Student: The target is a polymerase nucleotidyl transferase domain-containing protein from the Patescibacteria group. Where does an antibody Fv meet it?

Target sequence: MTKGQINEQMNYWKISGERNWKATERVPKKIEKKITDYIRILRADKLPIREVILFGSYAKGKQREYSDIDLCVISPKFKDPFDAMQYLWVKRADDNTPTIEPVGFSLKDFKEGSALIKEIKRTGVRIM

Starting Fv: VH: QVQLVQSGAEVKKPGASVKVSCKGSGYTFTDYYYHWVRQAPGQRLEWIGEIDAEDGATRYNQKFKGRVTLTVDISASTAYMELSSLRSEDTAVYYCAREYFVRNYFEIWGQGTLVTVSS VL: DVVMTQSPLSLPVTPGEPASISCRSSQSLQLGKGVILLNWYLQKPGQSPQLLIYGLSRRASGVPDRFSGSGSGTDFTLKISRVEAEDVGVYYCMQSRQYPRTFGQGTKVEIK

Co-folded model of the target and the binder:
Amino acid sequence: MTKGQINEQMNYWKISGERNWKATERVPKKIEKKITDYIRILRADKLPIREVILFGSYAKGKQREYSDIDLCVISPKFKDPFDAMQYLWVKRADDNTPTIEPVGFSLKDFKEGSALIKEIKRTGVRIM
Amino acid sequence: QVQLVQSGAEVKKPGASVKVSCKGSGYTFTDYYYHWVRQAPGQRLEWIGEIDAEDGATRYNQKFKGRVTLTVDISASTAYMELSSLRSEDTAVYYCAREYFVRNYFEIWGQGTLVTVSS
Amino acid sequence: DVVMTQSPLSLPVTPGEPASISCRSSQSLQLGKGVILLNWYLQKPGQSPQLLIYGLSRRASGVPDRFSGSGSGTDFTLKISRVEAEDVGVYYCMQSRQYPRTFGQGTKVEIK
């Protein structure tokens, strides 16, 4: 891995941590609305949300018309990633294309990392 | 050890009320939803309702709405189910069960409380 | 309400042989790709129900790998690859897709 690749990942997290609202300006407005509506549902269900990260094709700007919306939700209430994913799927408002495909992690698991978490950190755009 | 311990068996007359307790220990009580499920003799399991221990929010099976009240006492780590206007058909074993914040399955059940309604 | 229908309601078994229990829902329990909100419980004689399988196919902690769940849409199956004496009891499917939560009638598994 070159220094440039490492620096790009480090710069992303610094920018996202400081200006997460600006990162959402690069997401199509239709997609932003779906994400915002979803977060509202999670908050109405009293899920404590630490972070929401958009990743995958929309985060990289490589989306096609029907690309799924890959979201990572970080909450202190999540323990097992399978249960977290299942909960997050239950809370989707509808199944209309493009669909939200959520994953969920605890703060601890997100810090410790996995192959998926490393990809999320590398490509992701912090929404909140 | 994680467990749910319910109050003892009750014998009631028609028209009375019963209040069953379900005490949780060995874990953070407010992280869970508490469900109540009953089983009359020879019958399937029947979901009565749930309560969110964090804020007391409830959801009831419409079959029981108006006769059942679910409450929690956070300081005692205890959930309660009160069933009023008892009839002989309410004779059953009543279970509490917990569901961690993610509402998909009942992971731990109490031992059950037999409520007998007879003249 | 989602109606859950189990078959058979009584299942006499010989130890060491496989067993299969069917559960059908009146509505789909599937949420998008890979999320199916069907659970299985076992109530052993004289005991409260205990979780066996959740999310269609995930075994609960301590459940032996001879238990497996499968299915799609509205048709679900619990399999016991090799029945043991300790497996006797009543098996229930439950859906958590909608409120109220609803259970099947139960399948009583007992030794012949």
């Amino acid at each position: 891995m070159t220094k440039g690749q490492i620096n790009e990942q480090m710069n992303y997290w610094k920018i996202s941590g400081e200006r997460n609202w600006k990162a959402t300006e690069r997401v199509p407005k239709k997609i932003e609305k779906k994400i915002t509506d979803y977060i509202r549902i999670l908050r109405a269900d009293k899920l404590p949300i630490r972070e929401v990260i958009l990743f995958g094709s929309y985060a990289k700007g490589k989306q096609r018309e029907y690309s799924d919306i890959d979201l990572c939700v970080i909450s202190p209430k999540f323990k097992d990633p399978f249960d977290a994913m299942q909960y997050l799927w239950v809370k989707r408002a509808d199944d209309n294309t493009p669909t939200i495909e959520p994953v969920g992690f605890s703060l601890k698991d997100f810090k410790e990392g996995s192959a998926l978490i490393k990809e999320i950190k590398r490509t992701g755009v912090r929404i909140m | 050890q994680v467990q749910l311990v319910q109050s003892g068996a009750e014998v009631k007359k028609p028209g009375a009320s019963v209040k069953v307790s379900c005490k949780g220990s060995g874990y953070t009580f407010t992280d869970y939803y508490y469900h109540w499920v009953r089983q009359a003799p020879g019958q399937r399991l029947e979901w009565i309702g749930e309560i969110d221990a964090e804020d007391g929010a409830t959801r009831y099976n419409q079959k029981f709405k108006g006769r059942v009240t679910l409450t929690v006492d956070i300081s005692a780590s205890t959930a309660y189910m009160e069933l009023s206007s008892l009839r002989s058909e309410d004779t059953a074993v009543y279970y509490c069960a917990r569901e961690y914040f993610v509402r998909n399955y009942f992971e731990i059940w109490g031992q059950g409380t037999l409520v007998t309604v007879s003249s | 309400d989602v109606v859950m229908t189990q078959s058979p309601l009584s299942l006499p078994v010989t130890p060491g042989e496989p067993a299969s229990i069917s559960c059908r829902s009146s509505q789909s329990l599937q949420l998008g790709k890979g999320v199916i909100l069907l659970n299985w419980y076992l109530q052993k004689p004289g005991q409260s129900p205990q979780l066996l399988i959740y999310g269609l196919s995930r075994r609960a902690s301590g459940v032996p790998d001879r238990f497996s769940g499968s299915g799609s849409g509205t048709d679900f199956t619990l399999k016991i690859s090799r029945v043991e004496a300790e497996d006797v009891g009543v098996y229930y499917c439950m859906q958590s897709r909608q409120y109220p939560r609803t259970f099947g009638q139960g399948t009583k598994v007992e030794i012949k």

Tutor: The site spans a helical stretch from F82 to V90 and loop residues including K46, K77, D80 and R92. Numbering runs sequentially along each chain, without an antibody scheme. All structures and binding outcomes here are computed predictions, not experimental measurements.

Student: What does heavy F101P, in CDR-H3, do to the starting design?

Tutor: It is predicted to be deleterious. Neither design docks reliably, so contacts cannot say why. The start remains the template, meaning the best design so far.

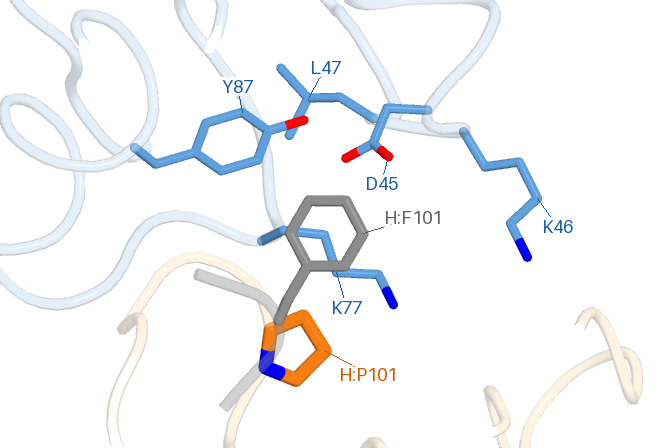
Heavy F101P is shown with target L47, K77 and Y87, with the old side chain gray, the new one orange and target residues blue. Here and below, any dashes link polar atoms that lie close in one sampled model; the text counts only contacts that most of the models share.

Student: What about heavy Y100E and N104V with light L31M, in CDR-L1?

Tutor: Predicted binding is reduced. Placement stays uncertain, and no single replacement can be blamed.

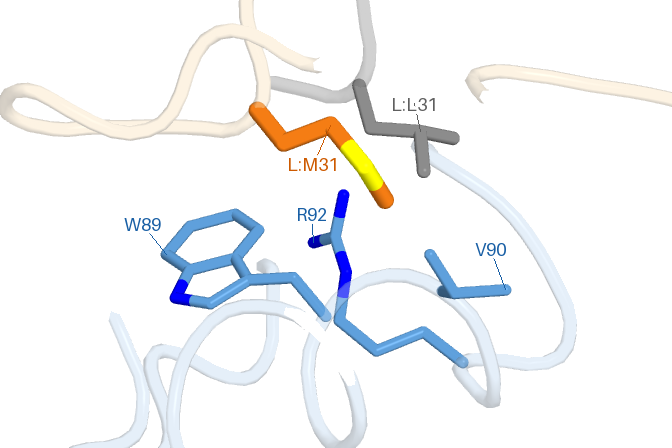
Light L31M is shown with target W89, V90 and R92.

Student: And heavy Y100Q alone?

Tutor: The calculation disfavors it. An amide replaces the aromatic ring, but there is still no dependable interface to interpret.

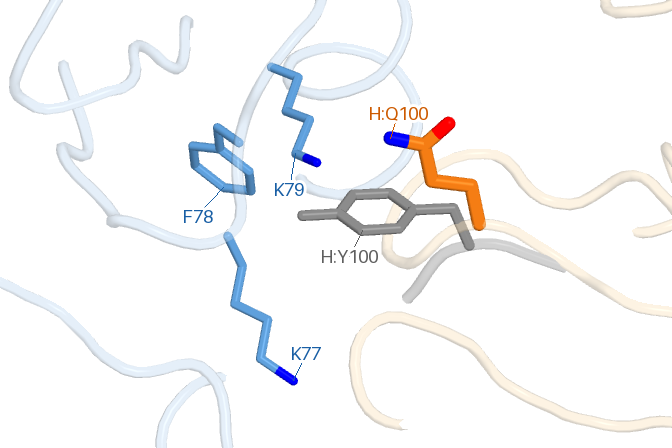
Heavy Y100Q is shown with target K77, F78 and K79.

Student: How does heavy V102P fare with light L31F and K33R?

Tutor: This candidate is a poorer predicted binder. It too lacks a settled position, so the template stays.

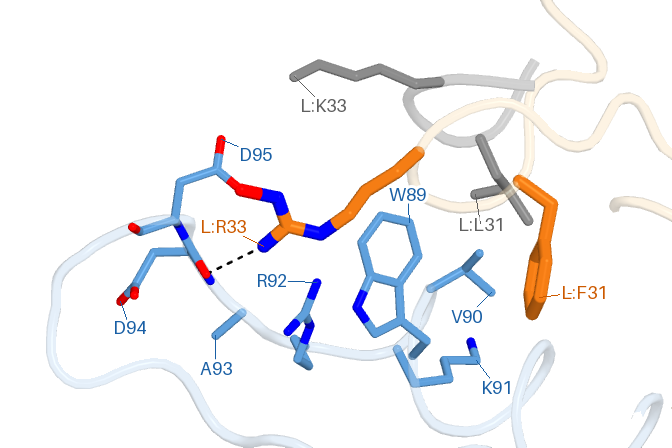
Light K33R and L31F are shown with target W89 through D95, the old binder overlaid on the new pose.

Student: What happens with heavy R103N?

Tutor: Predicted affinity increases greatly, and this becomes the template. The Fv now has a well-defined placement, with heavy N103 against target D83. Arginine might seem the natural partner for aspartate, but a compact polar side chain may fit this spot better.

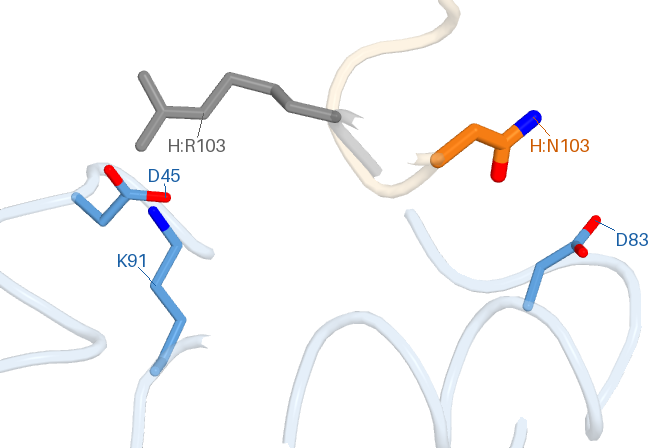
Heavy R103N is shown with target D45, D83 and K91.

Student: Suppose we add heavy Y100W with light L31Y and K33N?

Tutor: Predicted binding is sharply reduced, and the placement becomes uncertain again. In the template, heavy Y100 hydrogen-bonds to the backbone of target K77 and rests against K79. Light L31 lies against target W89 and V90, while light K33 forms salt bridges with target D68 and E101. Larger rings or the lost charge could be responsible.

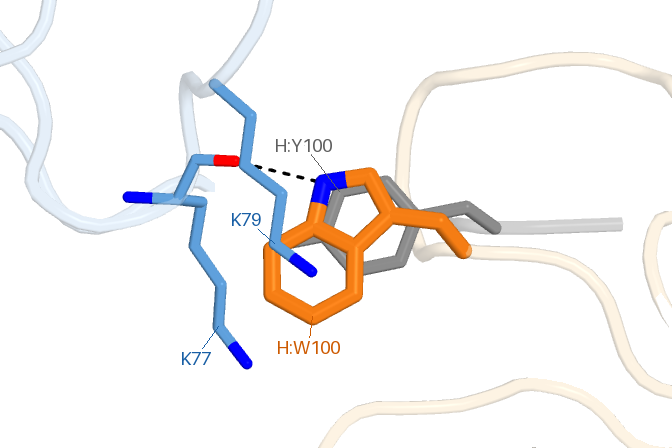
Heavy Y100W is shown with target K77 and K79.

Student: What about heavy F101P and N104F with light L37Q?

Tutor: Predicted binding is improved, and all three enter the template. Heavy N104 only grazes target Q86, Y87 and V90, whereas F104 sits against Y87 and V90, a hydrophobic surface that plausibly suits its ring.

There are losses too. Heavy F101 lies against target L47 and K77, while P101 just brushes K77 and Y87. Light Q37 keeps leucine's contact with target V90 but not Q86. Salt bridges from heavy D31 to target K77 and from light K33 to target D68 disappear. The gain belongs to the combination, since no replacement is isolated here.

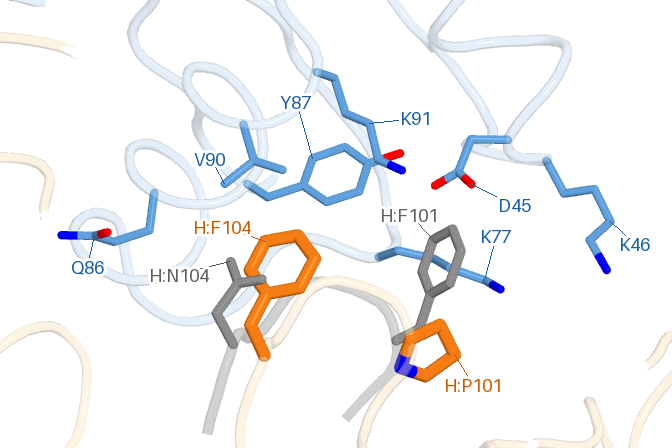
Heavy F101P and N104F are shown with target K77, Q86, Y87 and V90.

Student: And light Q37H on that template?

Tutor: It is predicted to be strongly deleterious. Light Q37 touches target V90, but with histidine the Fv has no reliable placement. Perhaps a rigid ring fits poorly where flexible glutamine or leucine can sit.

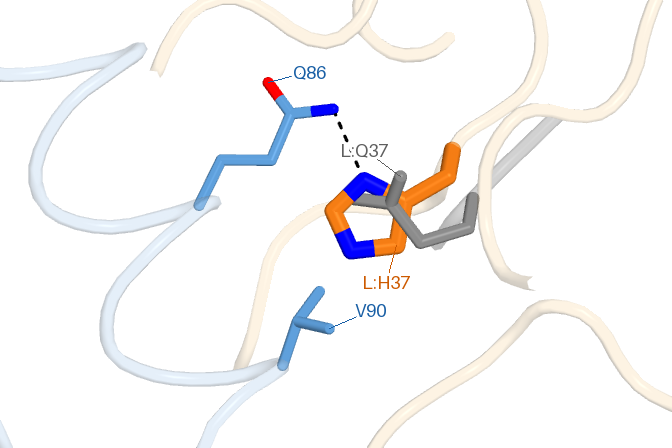
Light Q37H is shown with target Q86 and V90.

Student: How about heavy F104P with light Q30V and Q37I?

Tutor: This is a much poorer predicted binder, with no clear docking. Light Q30 has no consistent target contact, but heavy F104 and light Q37 both meet target V90. Disturbing that patch is a possible cause, though the effects cannot be separated.

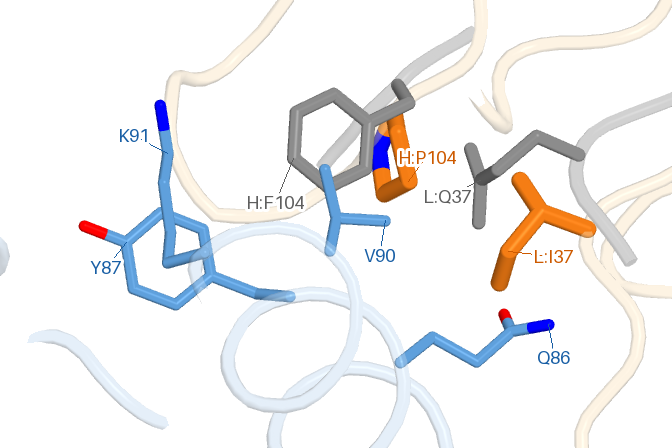
Light Q37I and heavy F104P are shown with target Q86, Y87, V90 and K91.

Student: What does heavy N103I do?

Tutor: Predicted affinity decreases greatly. Both side chains touch target D83, so contact alone does not explain it. Isoleucine probably suffers from placing a branched, nonpolar group beside a carboxylate, which prefers water or polar neighbors.

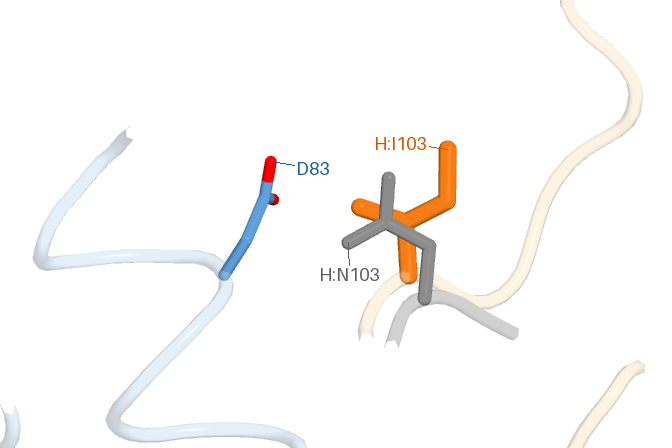
Heavy N103I is shown with target D83.

Student: And heavy P101Y and F104L with light R58Y, in CDR-L2?

Tutor: The calculation strongly disfavors this candidate, and its placement is unresolved. In the template, light R58 forms a salt bridge with target D80 and lies against F82, and tyrosine cannot supply that charge. The heavy chain also gains bulk at 101 and loses the ring facing target Y87 and V90. Any of these could contribute.

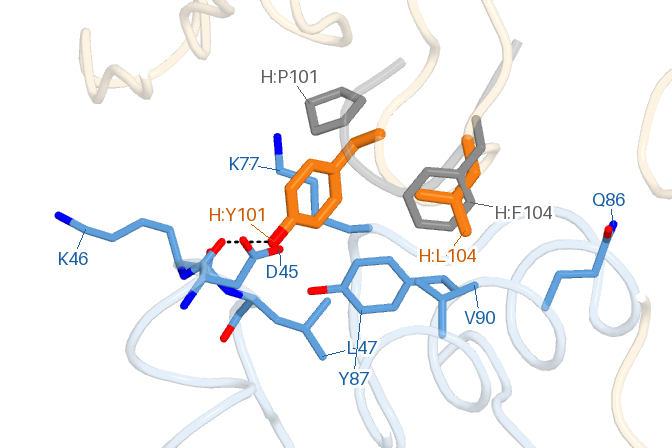
Heavy P101Y and F104L are shown with target L47, K77, Y87 and V90.

Student: What about heavy V102T?

Tutor: Predicted binding is reduced. Valine nestles against target K77, F78 and Y87, while threonine keeps only the aromatic partners. The two are similar in shape, which suggests that a hydroxyl suits this largely nonpolar spot less than a methyl does.

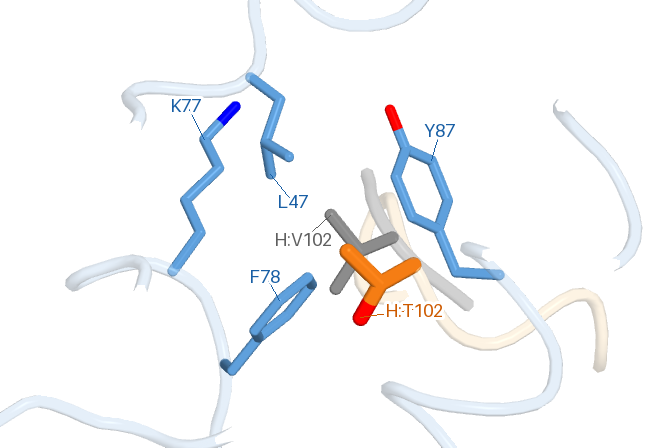
Heavy V102T is shown with target L47, K77, F78 and Y87.

Student: How does heavy E99K fare?

Tutor: It is predicted to be beneficial and joins the template. Neither residue keeps a steady contact with the target, so the interface offers no direct explanation. Reversing the charge at the base of CDR-H3 might alter loop shape or longer-range electrostatics.

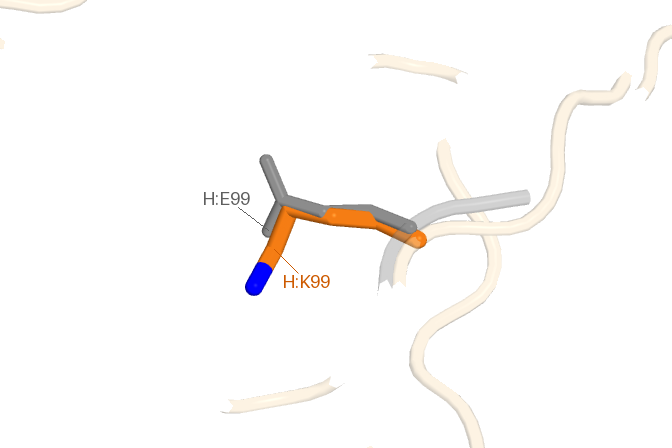
Heavy E99K is shown, with no target residue near enough to draw.

Student: And heavy F104P by itself?

Tutor: Predicted affinity decreases steeply. Proline gives up the contacts with target Y87 and V90. Heavy Y105 also loses its hydrogen bond to target D83, while light Y54 now touches and hydrogen-bonds to that aspartate. This isolates position 104 as important, though proline may distort the loop as well as remove the ring.

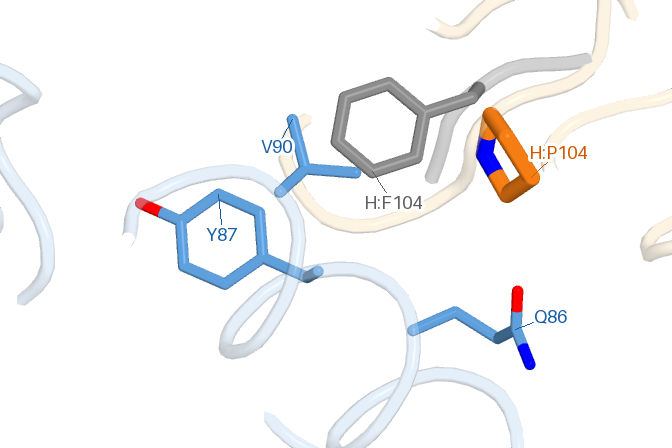
Heavy F104P is shown with target Q86, Y87 and V90.

Student: What happens with light R58F?

Tutor: It is a far poorer predicted binder. Phenylalanine still meets target F82, but the salt bridge to D80 is gone. Light L31 also loses its backbone hydrogen bond to target R92, and light Y54 its contact with target F82. The charge pair likely helps hold the light chain in position.

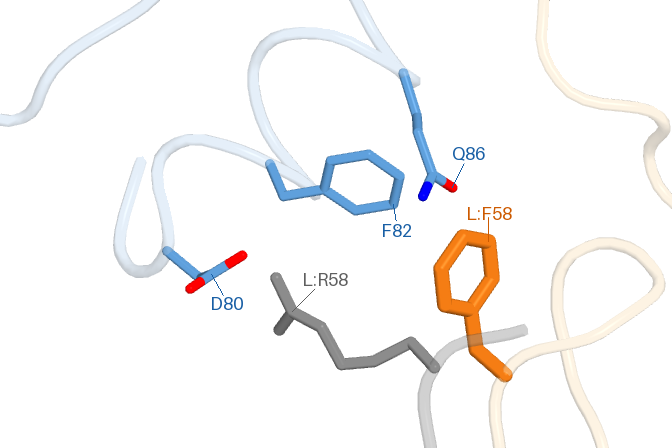
Light R58F is shown with target D80, F82 and Q86.

Student: And heavy Y105R?

Tutor: Predicted binding is essentially unchanged, so the template keeps tyrosine. A salt bridge to target D83 replaces the hydrogen bond, and light V35 gains contact with target M85. The cost of drawing water away from the charges may offset the new attraction.

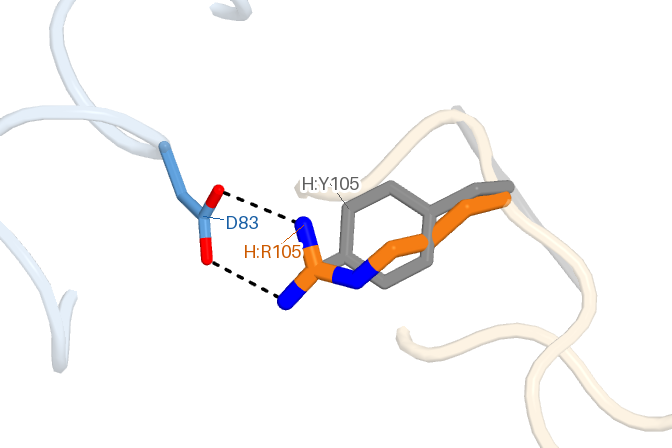
Heavy Y105R is shown with target D83.

Student: Which design is best overall?

Tutor: It carries heavy E99K, F101P, R103N and N104F with light L37Q. It is a far better predicted binder than the start, with a confidently modelled interface.

Its sequence: VH: QVQLVQSGAEVKKPGASVKVSCKGSGYTFTDYYYHWVRQAPGQRLEWIGEIDAEDGATRYNQKFKGRVTLTVDISASTAYMELSSLRSEDTAVYYCARKYPVNFYFEIWGQGTLVTVSS VL: DVVMTQSPLSLPVTPGEPASISCRSSQSLQLGKGVIQLNWYLQKPGQSPQLLIYGLSRRASGVPDRFSGSGSGTDFTLKISRVEAEDVGVYYCMQSRQYPRTFGQGTKVEIK

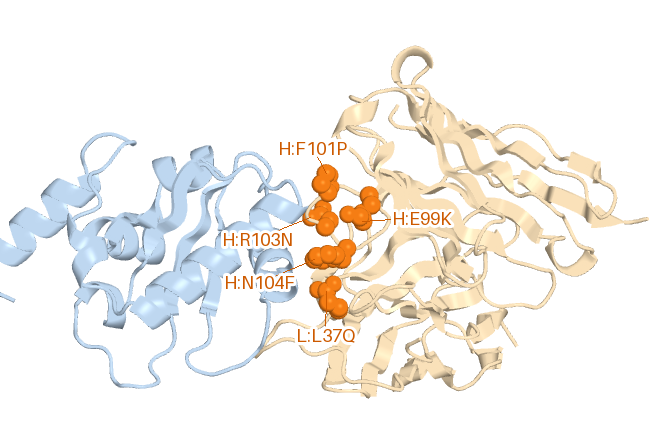
The whole final complex is shown with the target pale blue, the binder pale orange and side chains differing from the start as orange spheres.

Student: So what does this target want from a binder?

Tutor: The predictions favor a nonpolar center with polar partners around it. At the center, heavy V102 meets target K77, F78 and Y87, and heavy F104 covers Y87 and V90. Light L31 and Q37 also touch target V90, light V35 meets Q86 and W89, and light Y54 meets F82.

Around these, target D83 is best served by compact, polar heavy N103, with either tyrosine or arginine at heavy 105. Light R58 supplies a positive charge for target D80, heavy D52 and D55 pair with target K46, and heavy Y100 hydrogen-bonds to the backbone of target K77. Lysine is favored over glutamate at heavy 99, despite making no steady contact.

The predictions argue against threonine at heavy 102, arginine or isoleucine at heavy 103, proline at heavy 104, histidine at light 37, and trading the charge at light 58 for an aromatic ring.